# Shaping a minibinder against a bacterial PaaI family thioesterase

Let's begin with a tryptophan, the only one in this site, set in a loop near the start of the chain. It belonged to our target, a bacterial PaaI family thioesterase, which we paired with a 77-residue minibinder. Every structure and binding effect here was computed rather than measured.

The target sequence: MENPSLPDLENWNPGADPLMQTMGFVRLLATDPEEGRACVEFEAKRHQCHSGNVIQGGFVTGWIDNAMATAVLLKTDFERVVMSLEIKVSFYRATNPGRVVAEGWVERIGKRTAFTAGLLRTPEGEILARATSTIMLGSAGK

The starting binder: MRIITALEPFEEGGYRFQPVRVELDDGRVVEIVLPGFLDAPPSELPRLVRQALRLARAFGGFPRLSPEAQRRLEAAR

A model of the two together, with the target as the first chain:
């Protein structure tokens, strides 16, 4: 018997979300709800470069932020609202247009706060940036 | 929702993907791919599908199926 409380998905158009289109979302590569981890694939695009062939750091930050937030959503089974309070990113190497992978994971989770870490890498595994974040956990529907 | 078909996971680019066909509560049938870190037992499959549906809502829809996933789902019709 199906669970009638599942979320209603009234618009099943992949990539319809303008934000995810802007960010270049491609697909989820892997998730681990028990540990709170997510790997998300993005396409870094030429128009996101600030100079030459180098992606602007704000997009790098946004990709890792997405993966870290997704990890918390998975860990909490979507029962909490997540709001990033702080994101710190260290940029190790220039990011160029092409496929990139953002990874995020929960390092510590309490009643009201989650602490996450993440990274951006090439598909081949070269680390481009690392991040940490402090995320506030709110009550969904309460 | 009801899981109509759950195919064997496959690997692509070092990641595991499990294609599934799901009937939603409103009768629509959707085909999605579950990313998998672990060898999930059959009892976990409904939970994983539910999470995928919630993620699709958060991302504004389902990701496009890879050609391999699409081929396997079509072959299983």
């Amino acid at each position: 018997m199906e669970n009638p409380s599942l979320p209603d998905l009234e618009n099943w158009n992949p990539g319809a979300d303008p934000l995810m289109q802007t960010m270049g979302f491609v697909r989820l590569l892997a998730t681990d709800p028990e540990e709170g981890r997510a790997c998300v694939e993005f396409e870094a695009k030429r128009h996101q470069c600030h100079s030459g062939n180098v992606i602007q750091g704000g997009f790098v930050t946004g990709w890792i932020d997405n993966a870290m937030a997704t990890a918390v959503l998975l860990k909490t089974d979507f029962e909490r609202v997540v709001m990033s309070l702080e994101i710190k990113v260290s940029f190790y190497r220039a990011t160029n247009p092409g496929r990139v992978v953002a990874e995020g994971w929960v390092e510590r989770i309490g009643k009201r706060t989650a602490f996450t870490a993440g990274l951006l890498r090439t598909p081949e595994g070269e680390i481009l940036a690392r991040a940490t974040s402090t995320i506030m956990l709110g009550s969904a529907g309460k | 929702m009801r899981i109509i078909t759950a195919l064997e996971p496959f690997e692509e680019g070092g990641y595991r993907f499990q294609p599934v066909r799901v009937e939603l509560d409103d009768g629509r049938v959707v085909e999605i791919v579950l990313p998998g870190f672990l060898d999930a037992p059959p009892s976990e499959l409904p939970r994983l599908v539910r999470q995928a549906l919630r993620l699709a809502r958060a991302f504004g829809g389902f990701p496009r199926l890879s050609p391999e996933a699409q081929r396997r789902l079509e072959a299983a019709r």

Each candidate made one swap in the current lead, meaning the best binder up to that point.

## 1. F59L

The predicted effect of F59L on binding, judged against the starting design, was neutral. On the binder's first helix, phenylalanine had touched target M20, F25, L28 and N66. Leucine kept only F25, while binder Q51 picked up target L74. A smaller nonpolar side chain apparently sufficed, but F59 stayed.

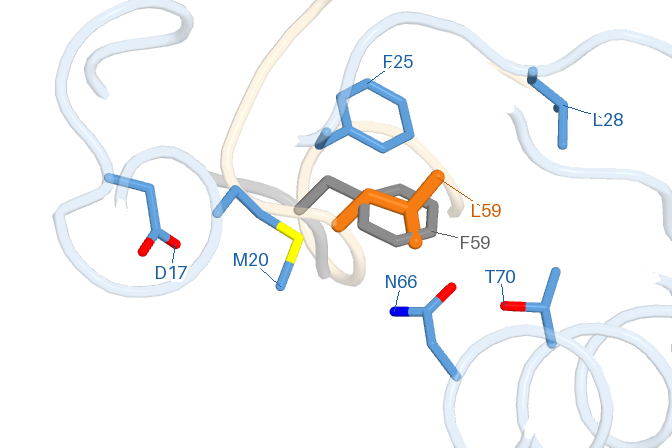
F59L near target M20, F25, L28 and N66, with the old side chain gray, the new one orange and target residues blue. Throughout, dashed lines are the polar contacts of just the one model drawn; the text follows the consensus of the predictions, so the two can differ.

## 2. V30R

With V30R applied, modelled binding was maintained. Valine, on the binder's fourth strand, had rested against that tryptophan, target W12, whereas arginine lay against target L9. Binder R28 lost its hydrogen bond to the L9 backbone and met target E10. The exchanges seemed to balance, and V30 remained.

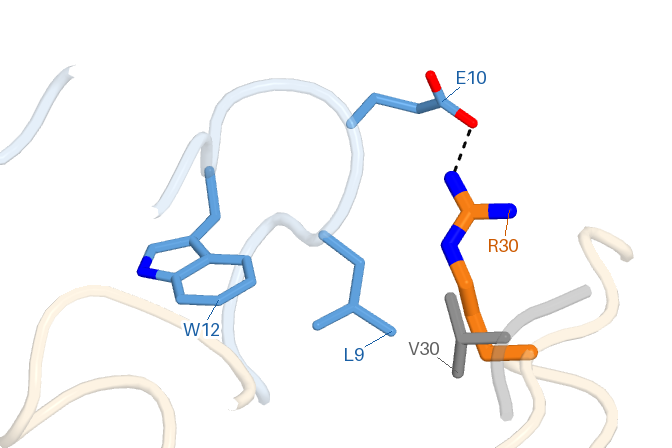
V30R beside target L9, E10 and W12.

## 3. F17V

Predicted affinity following F17V turned out lower. The phenylalanine on the binder's third strand had covered target L29. With valine, the binder could not be placed reliably, so we could only suspect that the shorter side chain left that leucine uncovered. The swap was dropped.

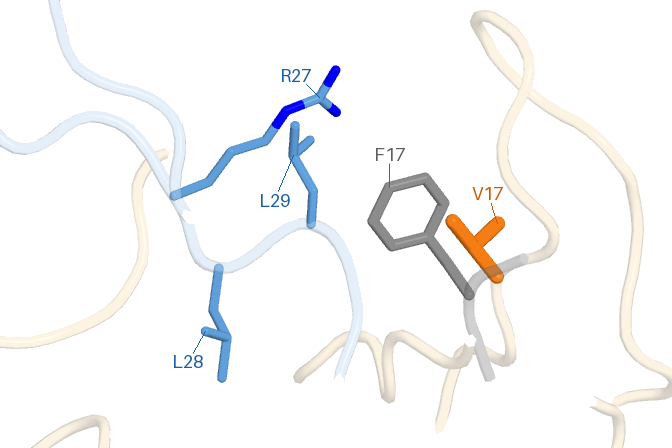
F17V with target R27, L28 and L29.

## 4. F62W

With F62W, the binder's computed hold on the target was unchanged. From this binder loop, both phenylalanine and tryptophan leaned on target W12. Either aromatic side chain seemed an adequate partner for it, and the current lead kept F62.

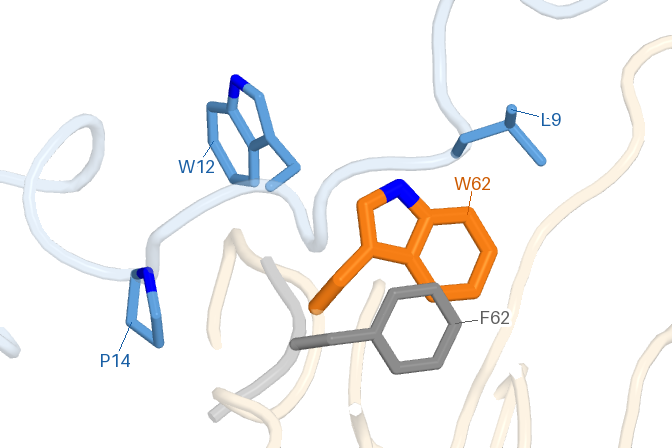
F62W near target L9, W12 and P14.

## 5. Y15N

Compared with the current lead, the binder carrying Y15N showed no change in predicted affinity. Tyrosine, on the third strand, had contacted target L29 and A30 and hydrogen-bonded to target R121. Asparagine retained just L29, and binder R57 gained target P4. The hydrogen bond looked dispensable here, though Y15 stayed.

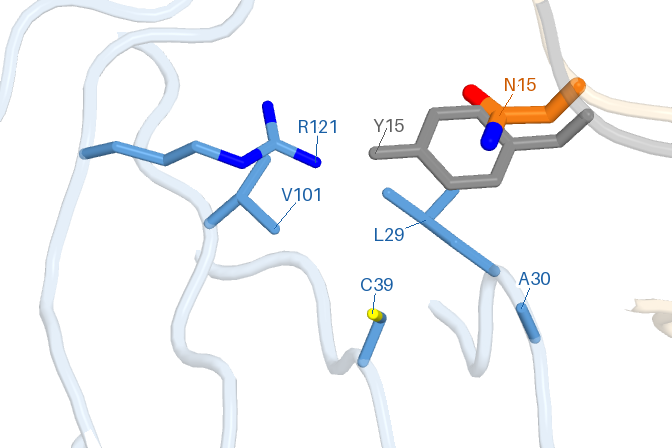
Y15N with target L29, A30 and R121.

## 6. P35F

The computed effect of P35F on binding was a reduction. Proline, on the binder's fourth strand, had sat against target L28 and L29, and the candidate yielded no trustworthy arrangement. Perhaps a bulky ring could not fit where the chains ran so close. Proline was retained.

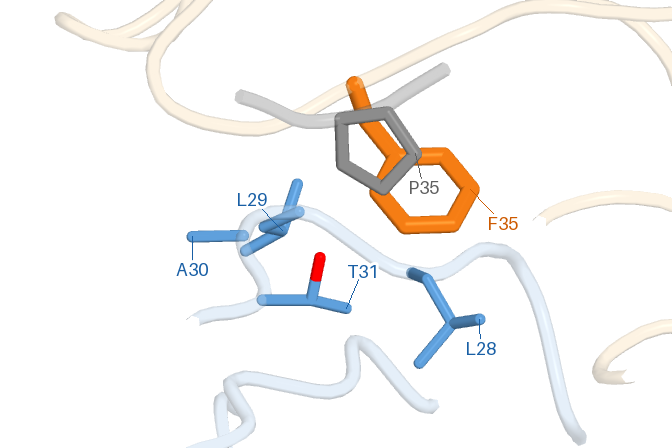
P35F along target L28, L29, A30 and T31.

## 7. Y15M

With Y15M applied, predicted binding was reduced. The binder's placement became uncertain. You might blame the missing tyrosine hydrogen bond to target R121, but remember that asparagine had given it up without penalty. The contacts left this result unexplained, and the starting design still led.

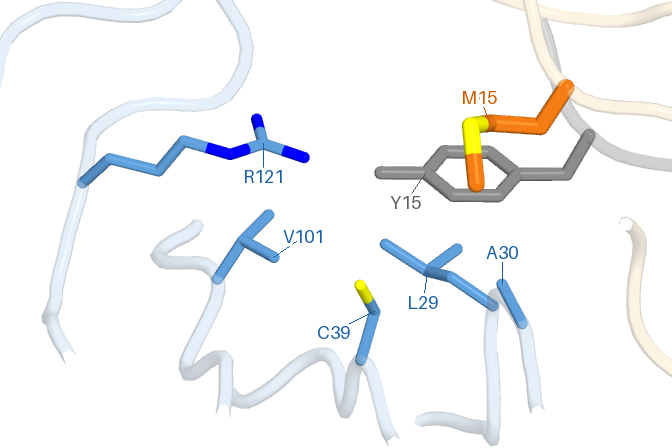
Y15M near target L29, A30 and R121.

## 8. L38R

Modelled affinity following L38R turned out higher. Leucine in this binder loop had lacked a steady partner, but arginine formed a salt bridge with target D32, plausibly the source of the gain. Elsewhere, binder R50 replaced binder R54 in a salt bridge to target D77, binder L48 met target P33, and binder Q51 hydrogen-bonded to the target's L74 backbone. This candidate became the current lead.

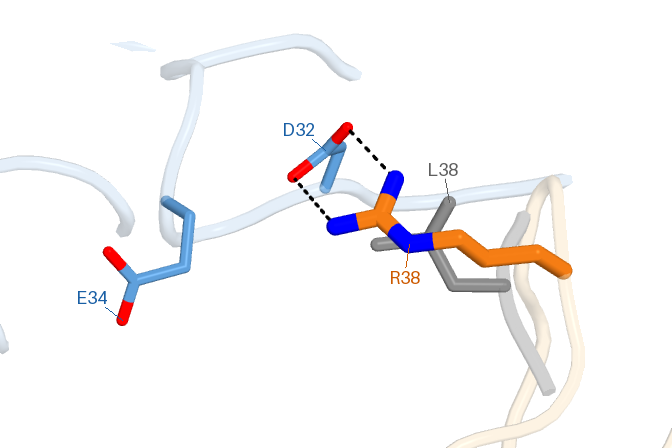
L38R beside target D32 and E34.

## 9. R50V

With R50V, the binder's predicted hold loosened. Valine on the first helix lost the salt bridge to target D77 and found no lasting contact. Binder R54 paired with D77 again, but binder L48 left target P33, and binder Q51 lost its hydrogen bonds to target L74 and D77. R50 seemed to support that whole arrangement, and it stayed.

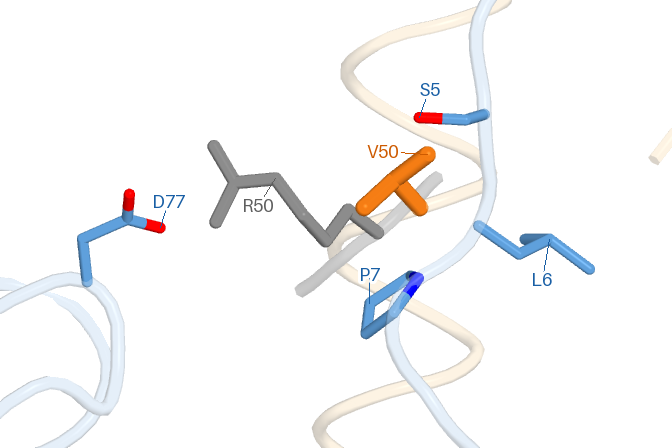
R50V with target L6, P7 and D77.

## 10. A52H

Compared with the current lead, the binder carrying A52H showed a large gain in predicted affinity. Alanine on the first helix had made no steady contact, and histidine only grazed target L28, hardly enough to explain the result. However, a backbone hydrogen bond appeared between binder G36 and target L29, so histidine may have helped seat the binder's fourth strand. The current lead now carried L38R + A52H.

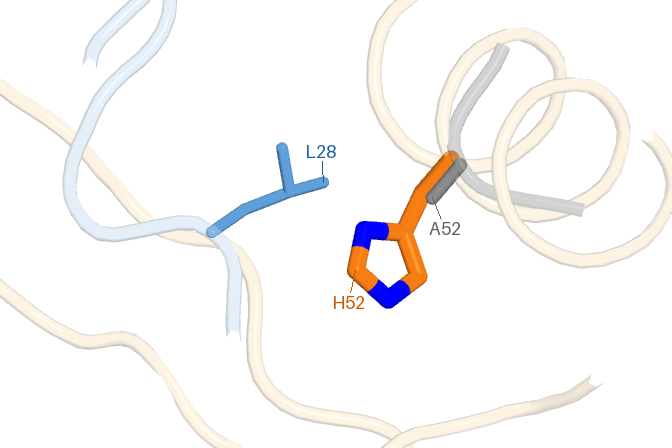
A52H next to target L28.

## 11. A56V

The modelled effect of A56V on binding was a reduction. In the current lead, this first-helix alanine nestled against target W12. Valine lost that contact and merely brushed target P7, while binder L55 parted from target T70. A branched side chain may have been too bulky here, and A56 remained.

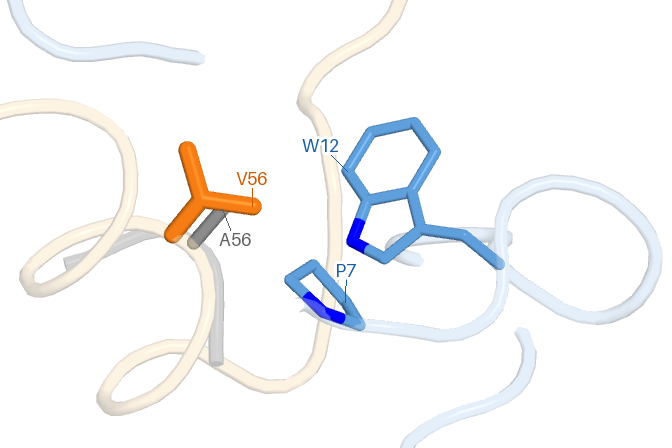
A56V near target P7 and W12.

## 12. P63S

With P63S applied, predicted binding was enhanced. Proline in this binder loop had touched target F25 and R27. Serine kept R27 and hydrogen-bonded to the target's L28 backbone. Next door, binder R64 gained packing and a backbone hydrogen bond with target V26, despite approaching the like-charged target R99. Serine, more flexible and able to donate hydrogen bonds, probably let the loop settle along the target strand. P63S joined the current lead.

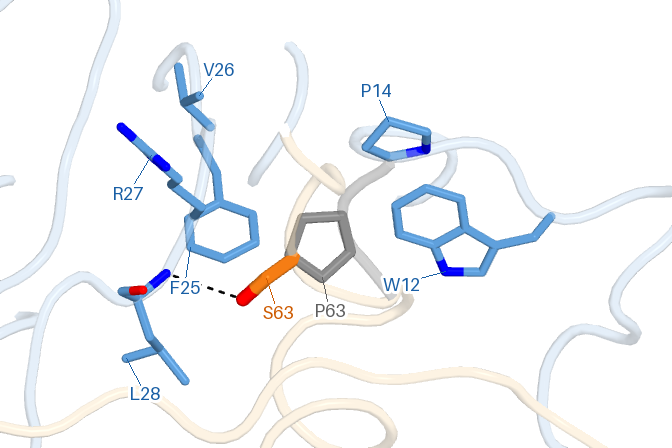
P63S alongside target F25, V26, R27 and L28.

## 13. P35V

Computed affinity following P35V turned out lower. Valine kept proline's contacts with target L28, L29 and A30, and added packing and a backbone hydrogen bond at target T31. But binder E12 and R47 lost their salt bridges to target R27 and E34, respectively. Taken with P35F, this suggested that proline's compact, rigid shape suited the wider interface. P35 stayed.

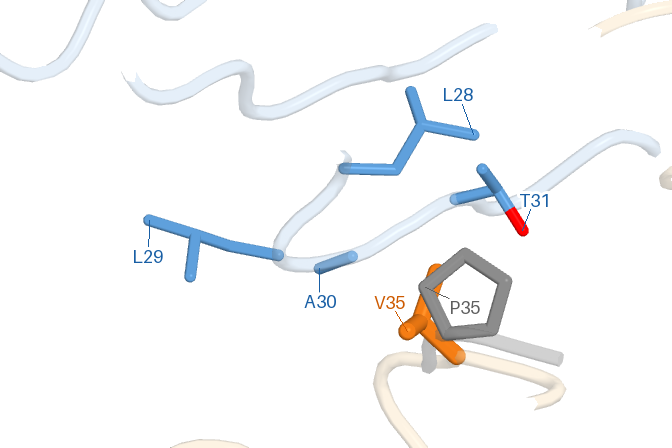
P35V with target L28, L29, A30 and T31.

## 14. F59R

With F59R, the binder's predicted hold loosened sharply. Arginine still touched target M20 and F25 and made hydrogen bonds to target N66 and T70, but it lost target L28. Leucine had earlier given up L28 harmlessly, so the likelier cost was putting a charge into a largely nonpolar pocket. The swap was set aside.

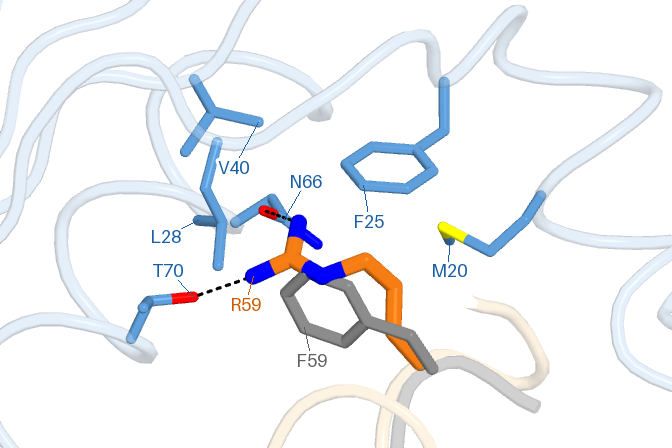
F59R among target M20, F25, L28, N66 and T70.

## 15. F37R

Against the current lead, the binder carrying F37R showed a loss of modelled affinity. This loop phenylalanine had lain across target A30, T31, D32, R37 and C39. The new arginine held none of them steadily, and binder R38 lost its salt bridge to D32. The flat ring seemed to anchor the loop, and it was kept.

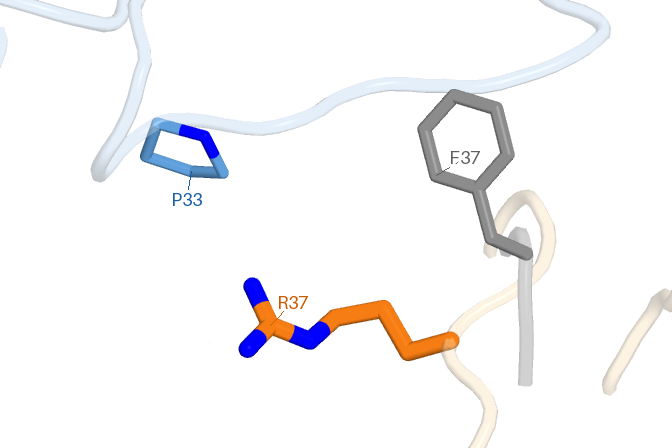
F37R near target P33, with the old binder laid onto the new pose.

## 16. F37Y

The predicted effect of F37Y on binding was a reduction. Tyrosine preserved the contacts with target A30, T31 and D32 but lost target R37 and C39, and the salt bridges from binder E12 and R47 disappeared. Even an added hydroxyl apparently disturbed the ring's fit, so F37 remained.

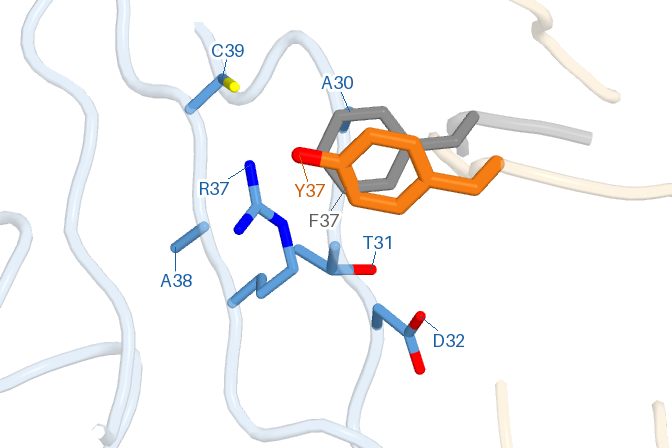
F37Y beside target A30, T31, D32, R37 and C39.

## 17. E12H

With E12H applied, computed binding was greatly reduced. Glutamate on the binder's second strand had formed a salt bridge with target R27, whereas histidine found no stable partner. The binder shifted, its S63 lost target R27 and L28, and its R64 lost the backbone bond to target V26. The negative charge probably helped align this side of the interface, and E12 stayed.

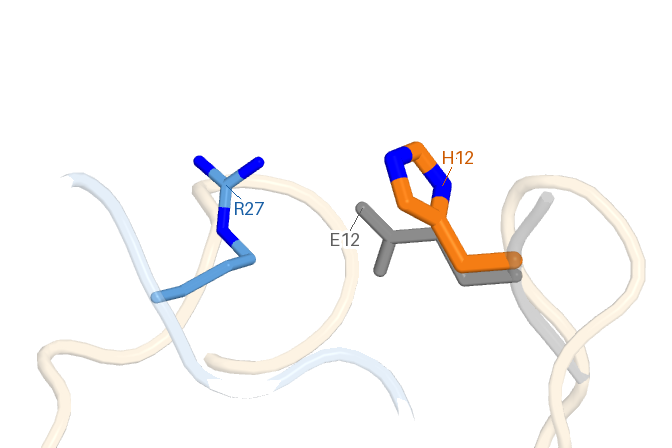
E12H with target R27.

## What this target wanted

The best design in the series carried L38R + A52H + P63S. Its predicted binding ranked far above the start's, and its interface was modelled with confidence.

The final binder: MRIITALEPFEEGGYRFQPVRVELDDGRVVEIVLPGFRDAPPSELPRLVRQHLRLARAFGGFSRLSPEAQRRLEAAR

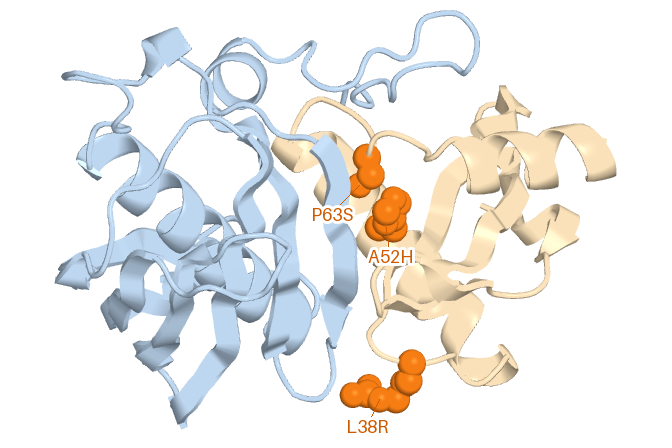
The final complex, with the target pale blue, the binder pale orange and the side chains changed by L38R + A52H + P63S as orange spheres.

So what should you take away? The predictions favored a nonpolar center: binder F17 on target L29, a compact P35 along the same target strand, and F37 across target A30 to D32. Binder position 59 accepted phenylalanine or leucine beside target F25. Our tryptophan, target W12, suited a small alanine at binder position 56 and either aromatic tried at 62.

Around that center, they favored complementary charges, pairing binder E12, R38 and R50 with target R27, D32 and D77, respectively. They also favored binder H52 and S63, each accompanied by new hydrogen bonds to the target's backbone.

As for what to avoid in the binder, the predictions weighed most heavily against arginine at 59 and histidine in place of the acid at 12. They also disfavored valine at 17, 50 or 56, methionine at 15, and the replacements tried for P35 and F37, even when a swap added local contacts.